Scientist: What surface of the target does this nanobody cover?

Colleague: The target is a DNA transformation protein from Amaricoccus, possibly just one domain of it. The binder covers a largely nonpolar patch of helices, bordered by loops and a strand that bring charged side chains. The structures and binding effects we discuss all come from computation, and none is measured.

Scientist: Here is the target sequence: MLGGMAKARPEILDYYAELFEPLGVVEARRLFGGWQLLLDGRGFAFVISDVLYFRTDPPLRSELEGEGSRPFAYSRKDGREISTKLMSAPEADVDDPDALRAWAVRALAVG

And here is the starting nanobody: EVQLVESGGGVVQPGGSLRLSCVASRIITDNSIIAWYRQTPGNQRDWLATIVRNDVTGYADSVKGRFTVSRDNAKNTVYLQMNSLRPEDTALYYCRDPNTGYWGQGTLVTVSS

The predicted pose of the binder on its target:
């Protein structure tokens, strides 16, 4: 049954493609259990288990933490937890396209 | 290799205006992302503004409404227009293309009476 639930492109990706279109040409690429979002070939975000995460540097991470965002983290086989530079979109902003675009513009500047 | 050179800094009184320029050594296209930062001694660089495709822009809350980023692709130049300047805007200002990771020398803006 899980094979019949193979990871097709989630419909939420079409929503984000439309939402971010004013910023450029939106692509999504499958990468490990999720989907990387790119604008004009530049990665800026991921969708993992239907949660939008922005790529961050330390200042942007701190700002998003202040808004309640949490890092995407996963456990290695040896039990160590790895916290990534991907920070969830703030819950207050998940249904606000203008807020999401503002975060995306900020994430696109992360080098 | 893309290099970016900042210019236009100087000394200005509070309430004044300055326009900074960011000139690229190679062609800037509509797909280019250019961001402005500033830095005071002992602190990390603060993001200020970014311009992306279709001249879509984003601004930090501290400068929103006072600073405007724009670009002129024919001159390979991005501008930061700074109005209503305040003493706390005194800093070394940088422009950056995040795809290259390059940081230039910056241009100094001093706002004092």
């Amino acid at each position: 049954m899980l094979g019949g639930m193979a990871k097709a492109r989630p419909e939420i990706l079409d929503y984000y493609a439309e939402l971010f279109e004013p910023l450029g040409v939106v692509e999504a690429r499958r990468l490990f259990g999720g989907w990387q979002l790119l604008l004009d070939g530049r990665g800026f975000a991921f969708v993992i288990s239907d949660v939008l995460y922005f790529r961050t540097d330390p200042p942007l991470r701190s700002e998003l933490e202040g808004e309640g965002s949490r890092p995407f983290a996963y456990s290695r086989k040896d039990g160590r937890e790895i916290s990534t530079k991907l920070m969830s979109a703030p819950e207050a902003d998940v249904d606000d396209p203008d807020a999401l675009r503002a975060w995306a513009v900020r994430a696109l500047a992360v080098g | 290799e893309v290099q970016l050179v900042e210019s236009g800094g100087g000394v200005v009184q509070p309430g004044g205006s300055l326009r900074l320029s960011c000139v690229a050594s190679r062609i800037i296209t509509d797909n280019s992302i250019i961001a402005w930062y500033r830095q005071t001694p002992g602190n990390q660089r603060d993001w200020l503004a970014t311009i992306v495709r279709n001249d879509v822009t984003g601004y930090a809350d501290s400068v929103k409404g006072r600073f405007t980023v724009s670009r002129d692709n024919a001159k390979n130049t991005v501008y930061l227009q700074m109005n209503s300047l305040r003493p706390e805007d005194t800093a070394l200002y940088y422009c950056r293309d995040p795809n290259t990771g390059y940081w230039g020398q910056g241009t100094l803006v001093t706002v004092s009476s």

Numbering runs sequentially along each chain, without an antibody scheme. How do they fit together?

Colleague: The binder's CDR1 sets N31 against target D40 and I33 against L108. In CDR2, T50 meets target V105, V56 meets L23, and R53 forms a salt bridge with D40. In CDR3, P98 and N99 lie against target R42. From the framework, W47 rests on target R106 and Y37 hydrogen-bonds to the backbone of A109.

Scientist: Each round modifies the binder and is compared with the best design so far. What does T57V in CDR2 do?

Colleague: Predicted binding is unchanged. The threonine only grazes target V105, and the similarly shaped valine makes no lasting contact, so the hydroxyl seems to matter little. The starting design stays.

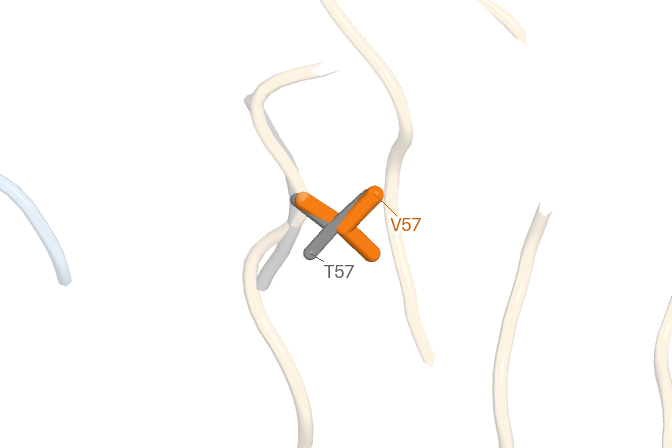
T57V, with no target residue near enough to draw; close-ups show the old side chain in gray, the new in orange and target residues in blue. Each close-up shows one of several predicted models, with close polar atoms joined by dashes; the text follows the consensus of the predictions, so the two can differ.

Scientist: What about N31G, in CDR1?

Colleague: It is predicted to strengthen binding. The asparagine lies against target D40, whereas glycine hardly reaches it. Less contact doesn't explain a gain, though glycine may let the loop adopt a more comfortable shape. N31G is carried forward.

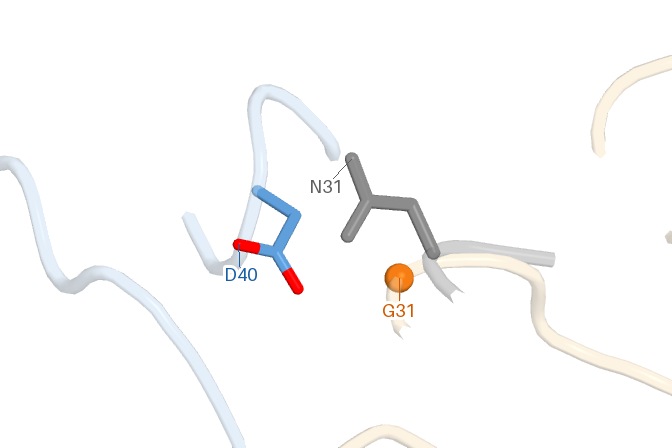
N31G beside target D40.

Scientist: And T50F, in CDR2?

Colleague: Predicted affinity is lower. Threonine touches target V105, while the ring also reaches L23, R101 and A102. But the binder shifts. Its I33 moves from target L108 to V105, and its Y37 loses the hydrogen bond to A109. The ring probably needs more room than the original pose allows, so T50 stays.

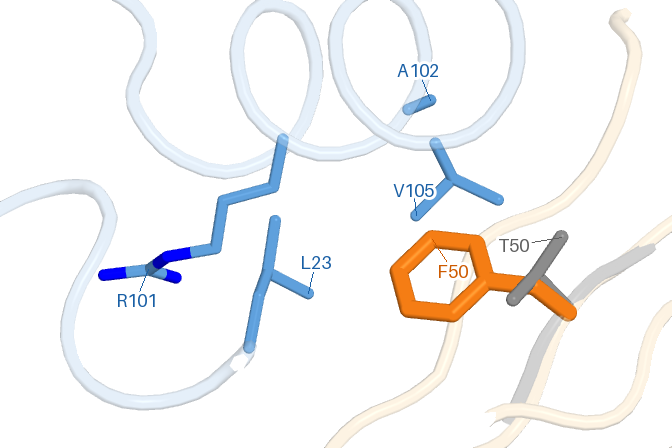
T50F with target L23, R101, A102 and V105, the old binder laid onto the new pose.

Scientist: How does N54T fare, in the same loop?

Colleague: Predicted binding is improved. Threonine keeps the asparagine's hydrogen bond to the backbone of target P22 and adds contact with L23, although binder R53 loses touch with target G24. With both a hydroxyl and a methyl group, threonine plausibly suits a spot where exposed backbone adjoins a leucine. N54T joins N31G in the best design so far.

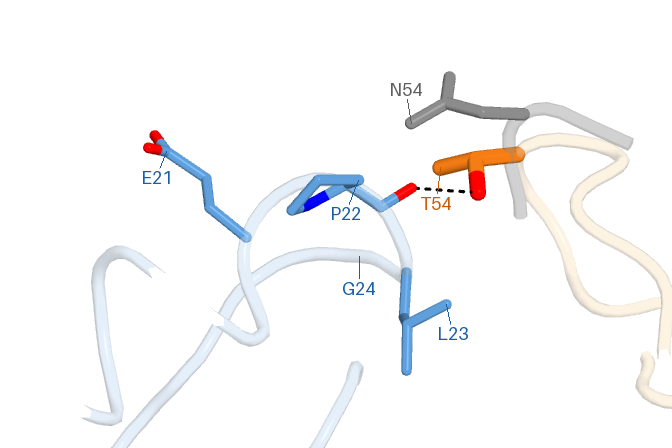
N54T with target E21, P22, L23 and G24.

Scientist: What happens with T54I?

Colleague: It is predicted to weaken binding greatly. Isoleucine has no hydroxyl, and the position loses both the bond to target P22 and the contact with L23. Binder V52 also comes off target L23. Binder R53 gains a hydrogen bond to that leucine's backbone but no longer nestles against D40. The threonine seems to anchor this loop, and it stays.

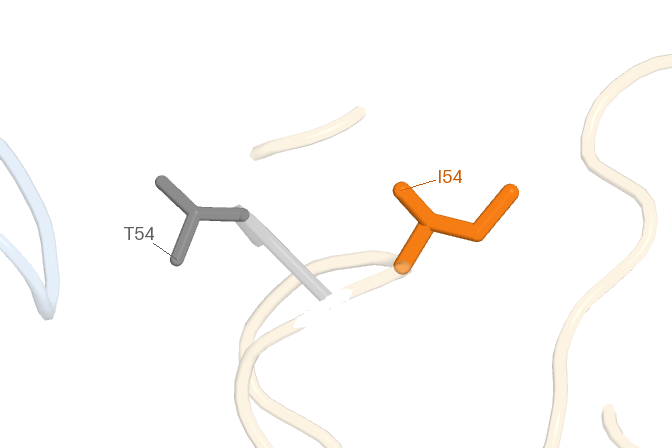
T54I, the old binder laid onto the new pose, with no target residue near enough to draw.

Scientist: What does G58Y do, further along CDR2?

Colleague: Predicted affinity is much lower. Glycine just brushes target V105, while tyrosine spreads over L23, R101, A102 and V105, and binder T54 loses its contact with L23. These are the target residues that the ring at position 50 reaches, which suggests that bulk here disturbs the loop's fit. G58 is retained.

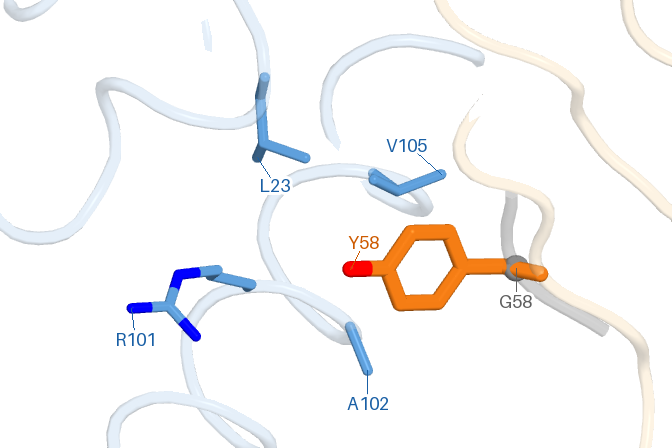
G58Y with target L23, R101, A102 and V105.

Scientist: And I33G, in CDR1?

Colleague: Predicted binding is sharply reduced. Isoleucine gives target L108 a hydrophobic partner, and with glycine the binder can't be placed reliably. Removing the side chain probably leaves a gap and may loosen the loop. I33 stays.

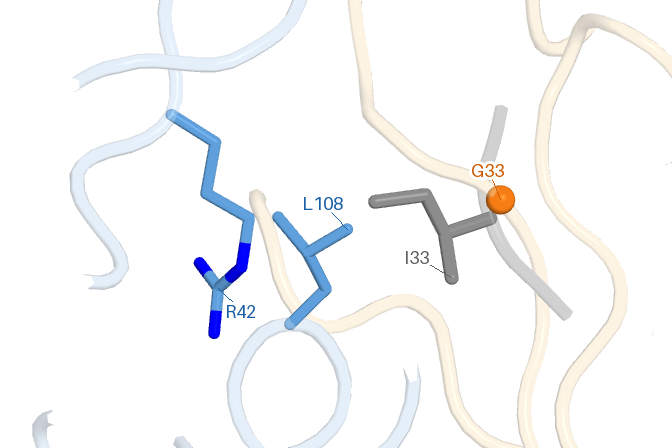
I33G with target R42 and L108.

Scientist: What about R96E, in CDR3?

Colleague: That substitution is predicted to weaken binding severely. Arginine only skims target A109 and G111, and glutamate still skims A109, so the contacts explain little. Target G111 ends the sequence shown, and a positive charge might suit its terminal carboxylate, but that is conjecture. The arginine is kept.

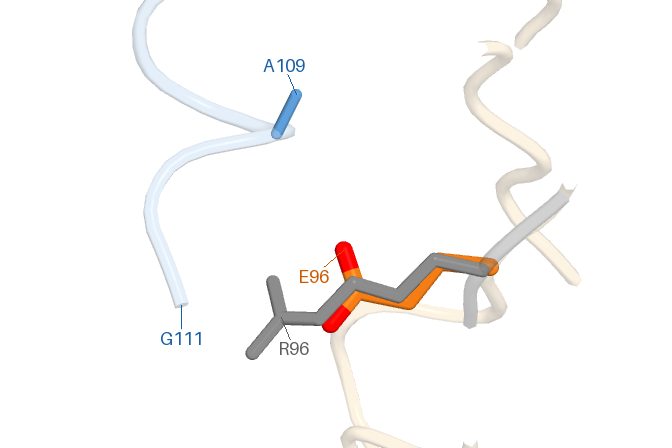
R96E with target A109 and G111.

Scientist: What comes of T57S+R96A?

Colleague: Predicted affinity is far lower, and the pair is dropped. The light contacts of binder T57 with target V105, and of R96 with A109 and G111, give way to an uncertain pose. The earlier rounds at these positions make the arginine the likelier cause, but neither substitution is isolated here.

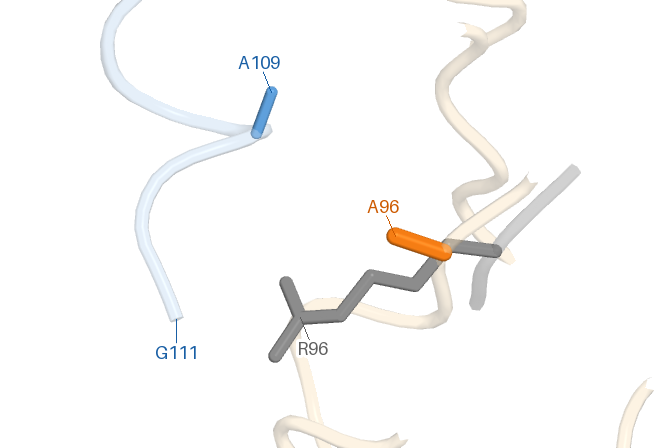
R96A with target A109 and G111.

Scientist: And T54L?

Colleague: Predicted binding is greatly reduced. Leucine makes only glancing contact with target P22, without threonine's hydrogen bond or its contact with L23. Binder V52 again comes off L23. A larger nonpolar side chain apparently can't replace the polar anchor, so T54 remains.

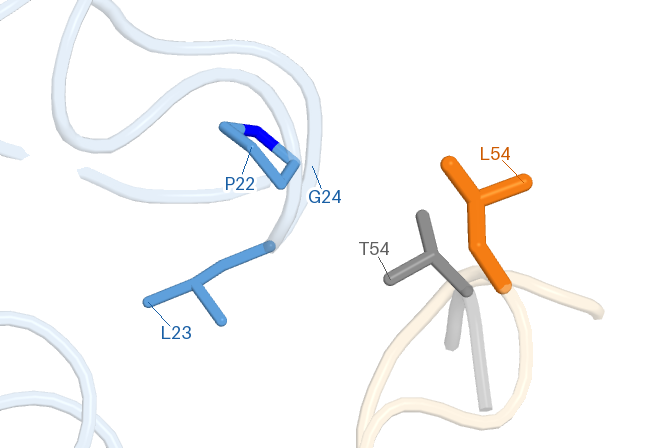
T54L with target P22, L23 and G24.

Scientist: What does R53D do, next door?

Colleague: It is predicted to weaken binding a great deal. Arginine lies against target D40 and pairs with its charge, while the aspartate variant has no dependable pose. Repulsion between the carboxylates is a reasonable inference. The substitution is discarded.

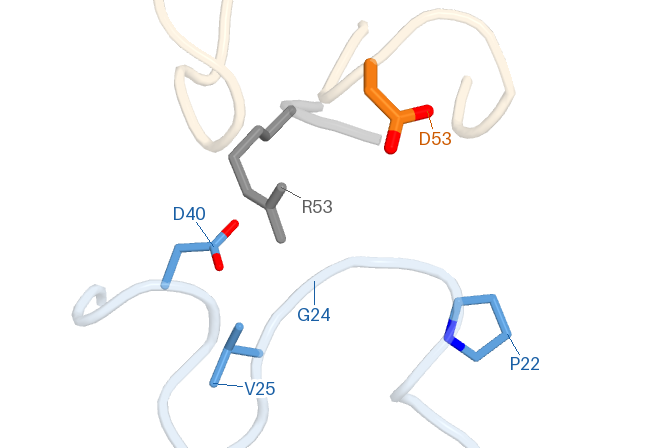
R53D with target P22, G24, V25 and D40, the variant laid onto the earlier design's pose.

Scientist: How about T50V+R53H?

Colleague: Predicted affinity falls steeply. Valine removes a hydroxyl next to target V105, and histidine replaces the salt-bridge partner of target D40. The resulting pose is too uncertain to read contacts from, and this round can't divide the blame. Neither is kept.

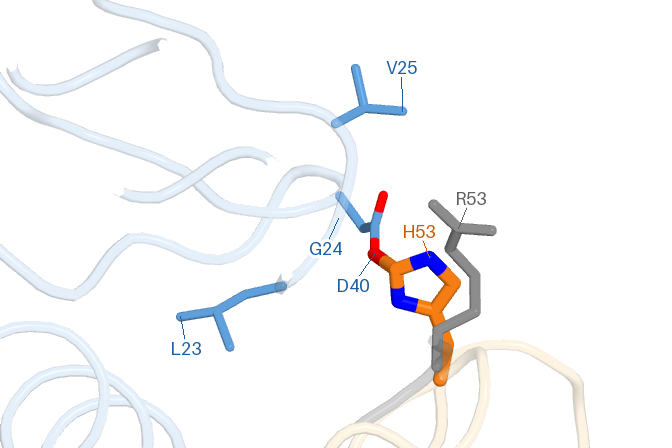
R53H with target L23, G24, V25 and D40.

Scientist: And R96F?

Colleague: Predicted binding is much reduced, and R96 stays. Arginine's faint contacts with target A109 and G111 give way to no clear placement at all. An acid, an aromatic ring and, in a pair, alanine all fare poorly here. Arginine may supply a useful charge or support the shape of CDR3.

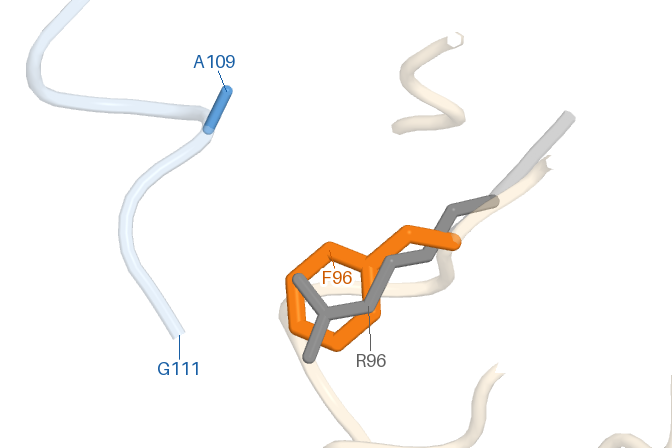
R96F with target A109 and G111.

Scientist: What happens with T54G?

Colleague: Predicted affinity is far lower. Glycine holds neither the bond to target P22 nor the contact with L23, so threonine stays. Excess bulk therefore can't be the whole story at this position. Asparagine and threonine both hydrogen-bond to the target backbone, and that appears to be what counts.

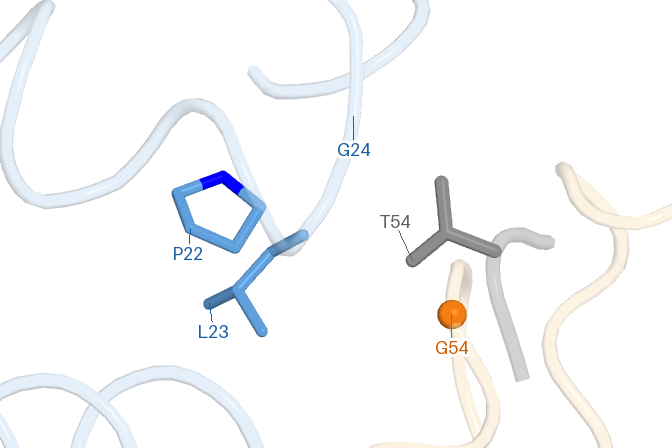
T54G with target P22, L23 and G24.

Scientist: And R53H by itself?

Colleague: It is predicted to weaken binding, so it isn't kept. Histidine still lies against target D40, but a hydrogen bond replaces the salt bridge, probably a poorer exchange for this mostly neutral ring. The loss is smaller than with T50V+R53H, suggesting that T50V adds harm in that pair.

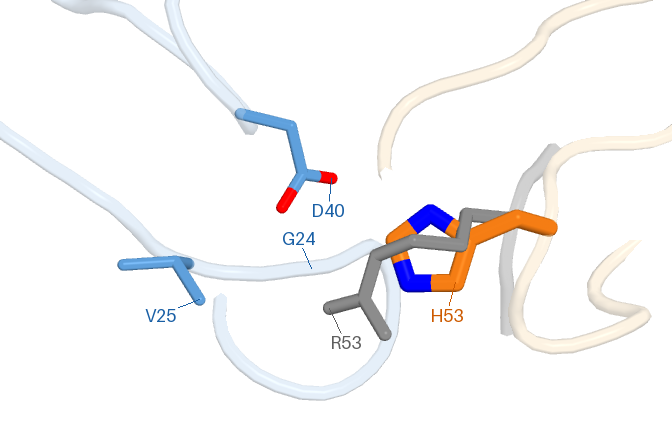
R53H with target G24, V25 and D40.

Scientist: What about T50M+P98K, in CDR2 and CDR3?

Colleague: Predicted binding is heavily reduced. Binder T50 meets target V105 and P98 meets R42 and A109, but the variant finds no convincing pose. Methionine could crowd the helix, and lysine could be repelled by target R42. Either might be responsible, and both are dropped.

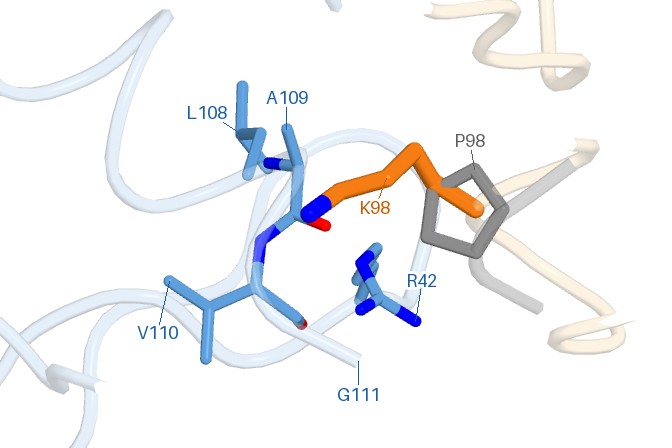
P98K with target R42, L108, A109, V110 and G111, the variant laid onto the earlier design's pose.

Scientist: And R53V+P98L?

Colleague: Predicted affinity is higher, and both enter the best design so far. Valine still touches target D40, without the salt bridge. Leucine keeps proline's contacts with target R42 and A109, reaches L108, and hydrogen-bonds to R42 through its own backbone. Unlike proline, it has a backbone NH and more freedom, which may help it settle there.

Elsewhere, binder W47 gains contact with target A109, and T54 bonds to the backbone of L23. Binder N99 loses its hydrogen bond to target R42, and R96 comes near that like charge. Neither substitution can take the credit alone, but the salt bridge is evidently dispensable in this combination.

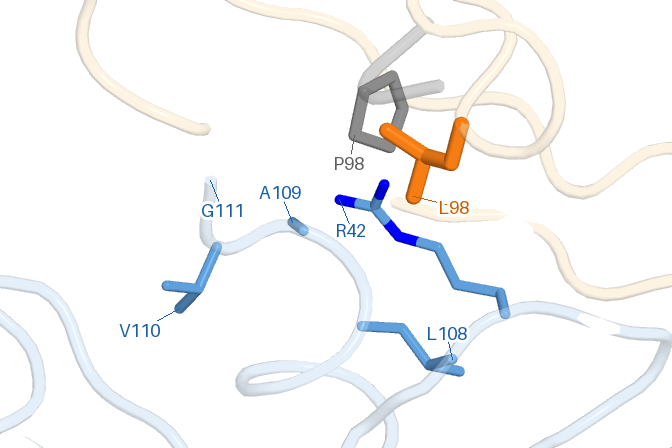
P98L with target R42, L108, A109, V110 and G111.

Scientist: What does G31S do?

Colleague: It leaves predicted binding about the same. Neither glycine nor serine has a persistent target contact in this design, so the position seems to tolerate either small residue. Glycine stays.

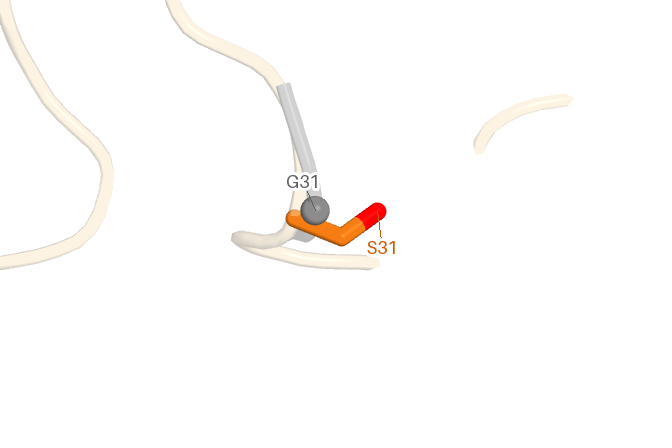
G31S, with no target residue near enough to draw.

Scientist: And N99R, in CDR3?

Colleague: Predicted affinity is essentially unchanged. Both residues hydrogen-bond to the backbone of target D40, and arginine gains no salt bridge. Binder I33 loses its contact with target L108 at no evident cost, so the harm from I33G may involve more than that contact. N99 stays.

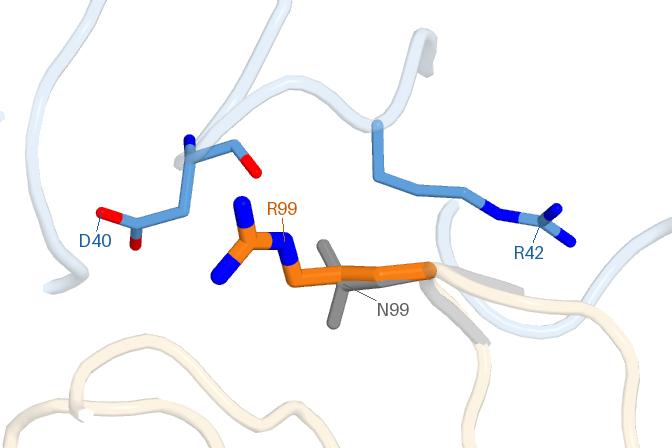
N99R with target D40 and R42.

Scientist: Which design is best overall?

Colleague: The one carrying N31G+R53V+N54T+P98L. Its predicted binding is much improved over the start, and its interface is modelled with confidence.

Its sequence is: EVQLVESGGGVVQPGGSLRLSCVASRIITDGSIIAWYRQTPGNQRDWLATIVVTDVTGYADSVKGRFTVSRDNAKNTVYLQMNSLRPEDTALYYCRDLNTGYWGQGTLVTVSS

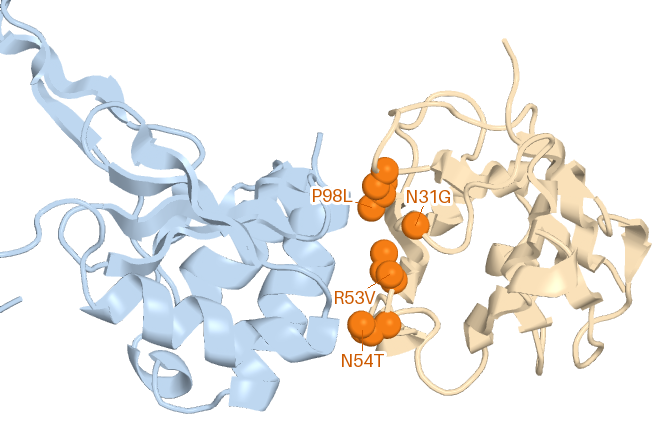
The final complex, with the target pale blue, the binder pale orange and the side chains that differ from the start as orange spheres.

Scientist: So what does this target want from a binder?

Colleague: The predictions favor nonpolar contact of modest size, secured by hydrogen bonds to the target's backbone. Binder position 54 is best served by threonine, which bonds to target P22 and L23 while V52 and V56 flank L23. Binder I33 and L98 cover target L108, with L98 supported only alongside V53. Binder T50 suits target V105, and W47 and Y37, never varied, hold the helix around R106 and A109. Position 96 favors arginine, which ends up bonded to the backbone of target G111 despite the nearby R42. Position 31 does well with a small residue, and 57 and 99 show some tolerance.

The predictions disfavor aromatic bulk at binder positions 50 and 58, glycine at 33, an acid at 53 facing target D40, replacing R96, and any side chain at 54 that cannot hydrogen-bond.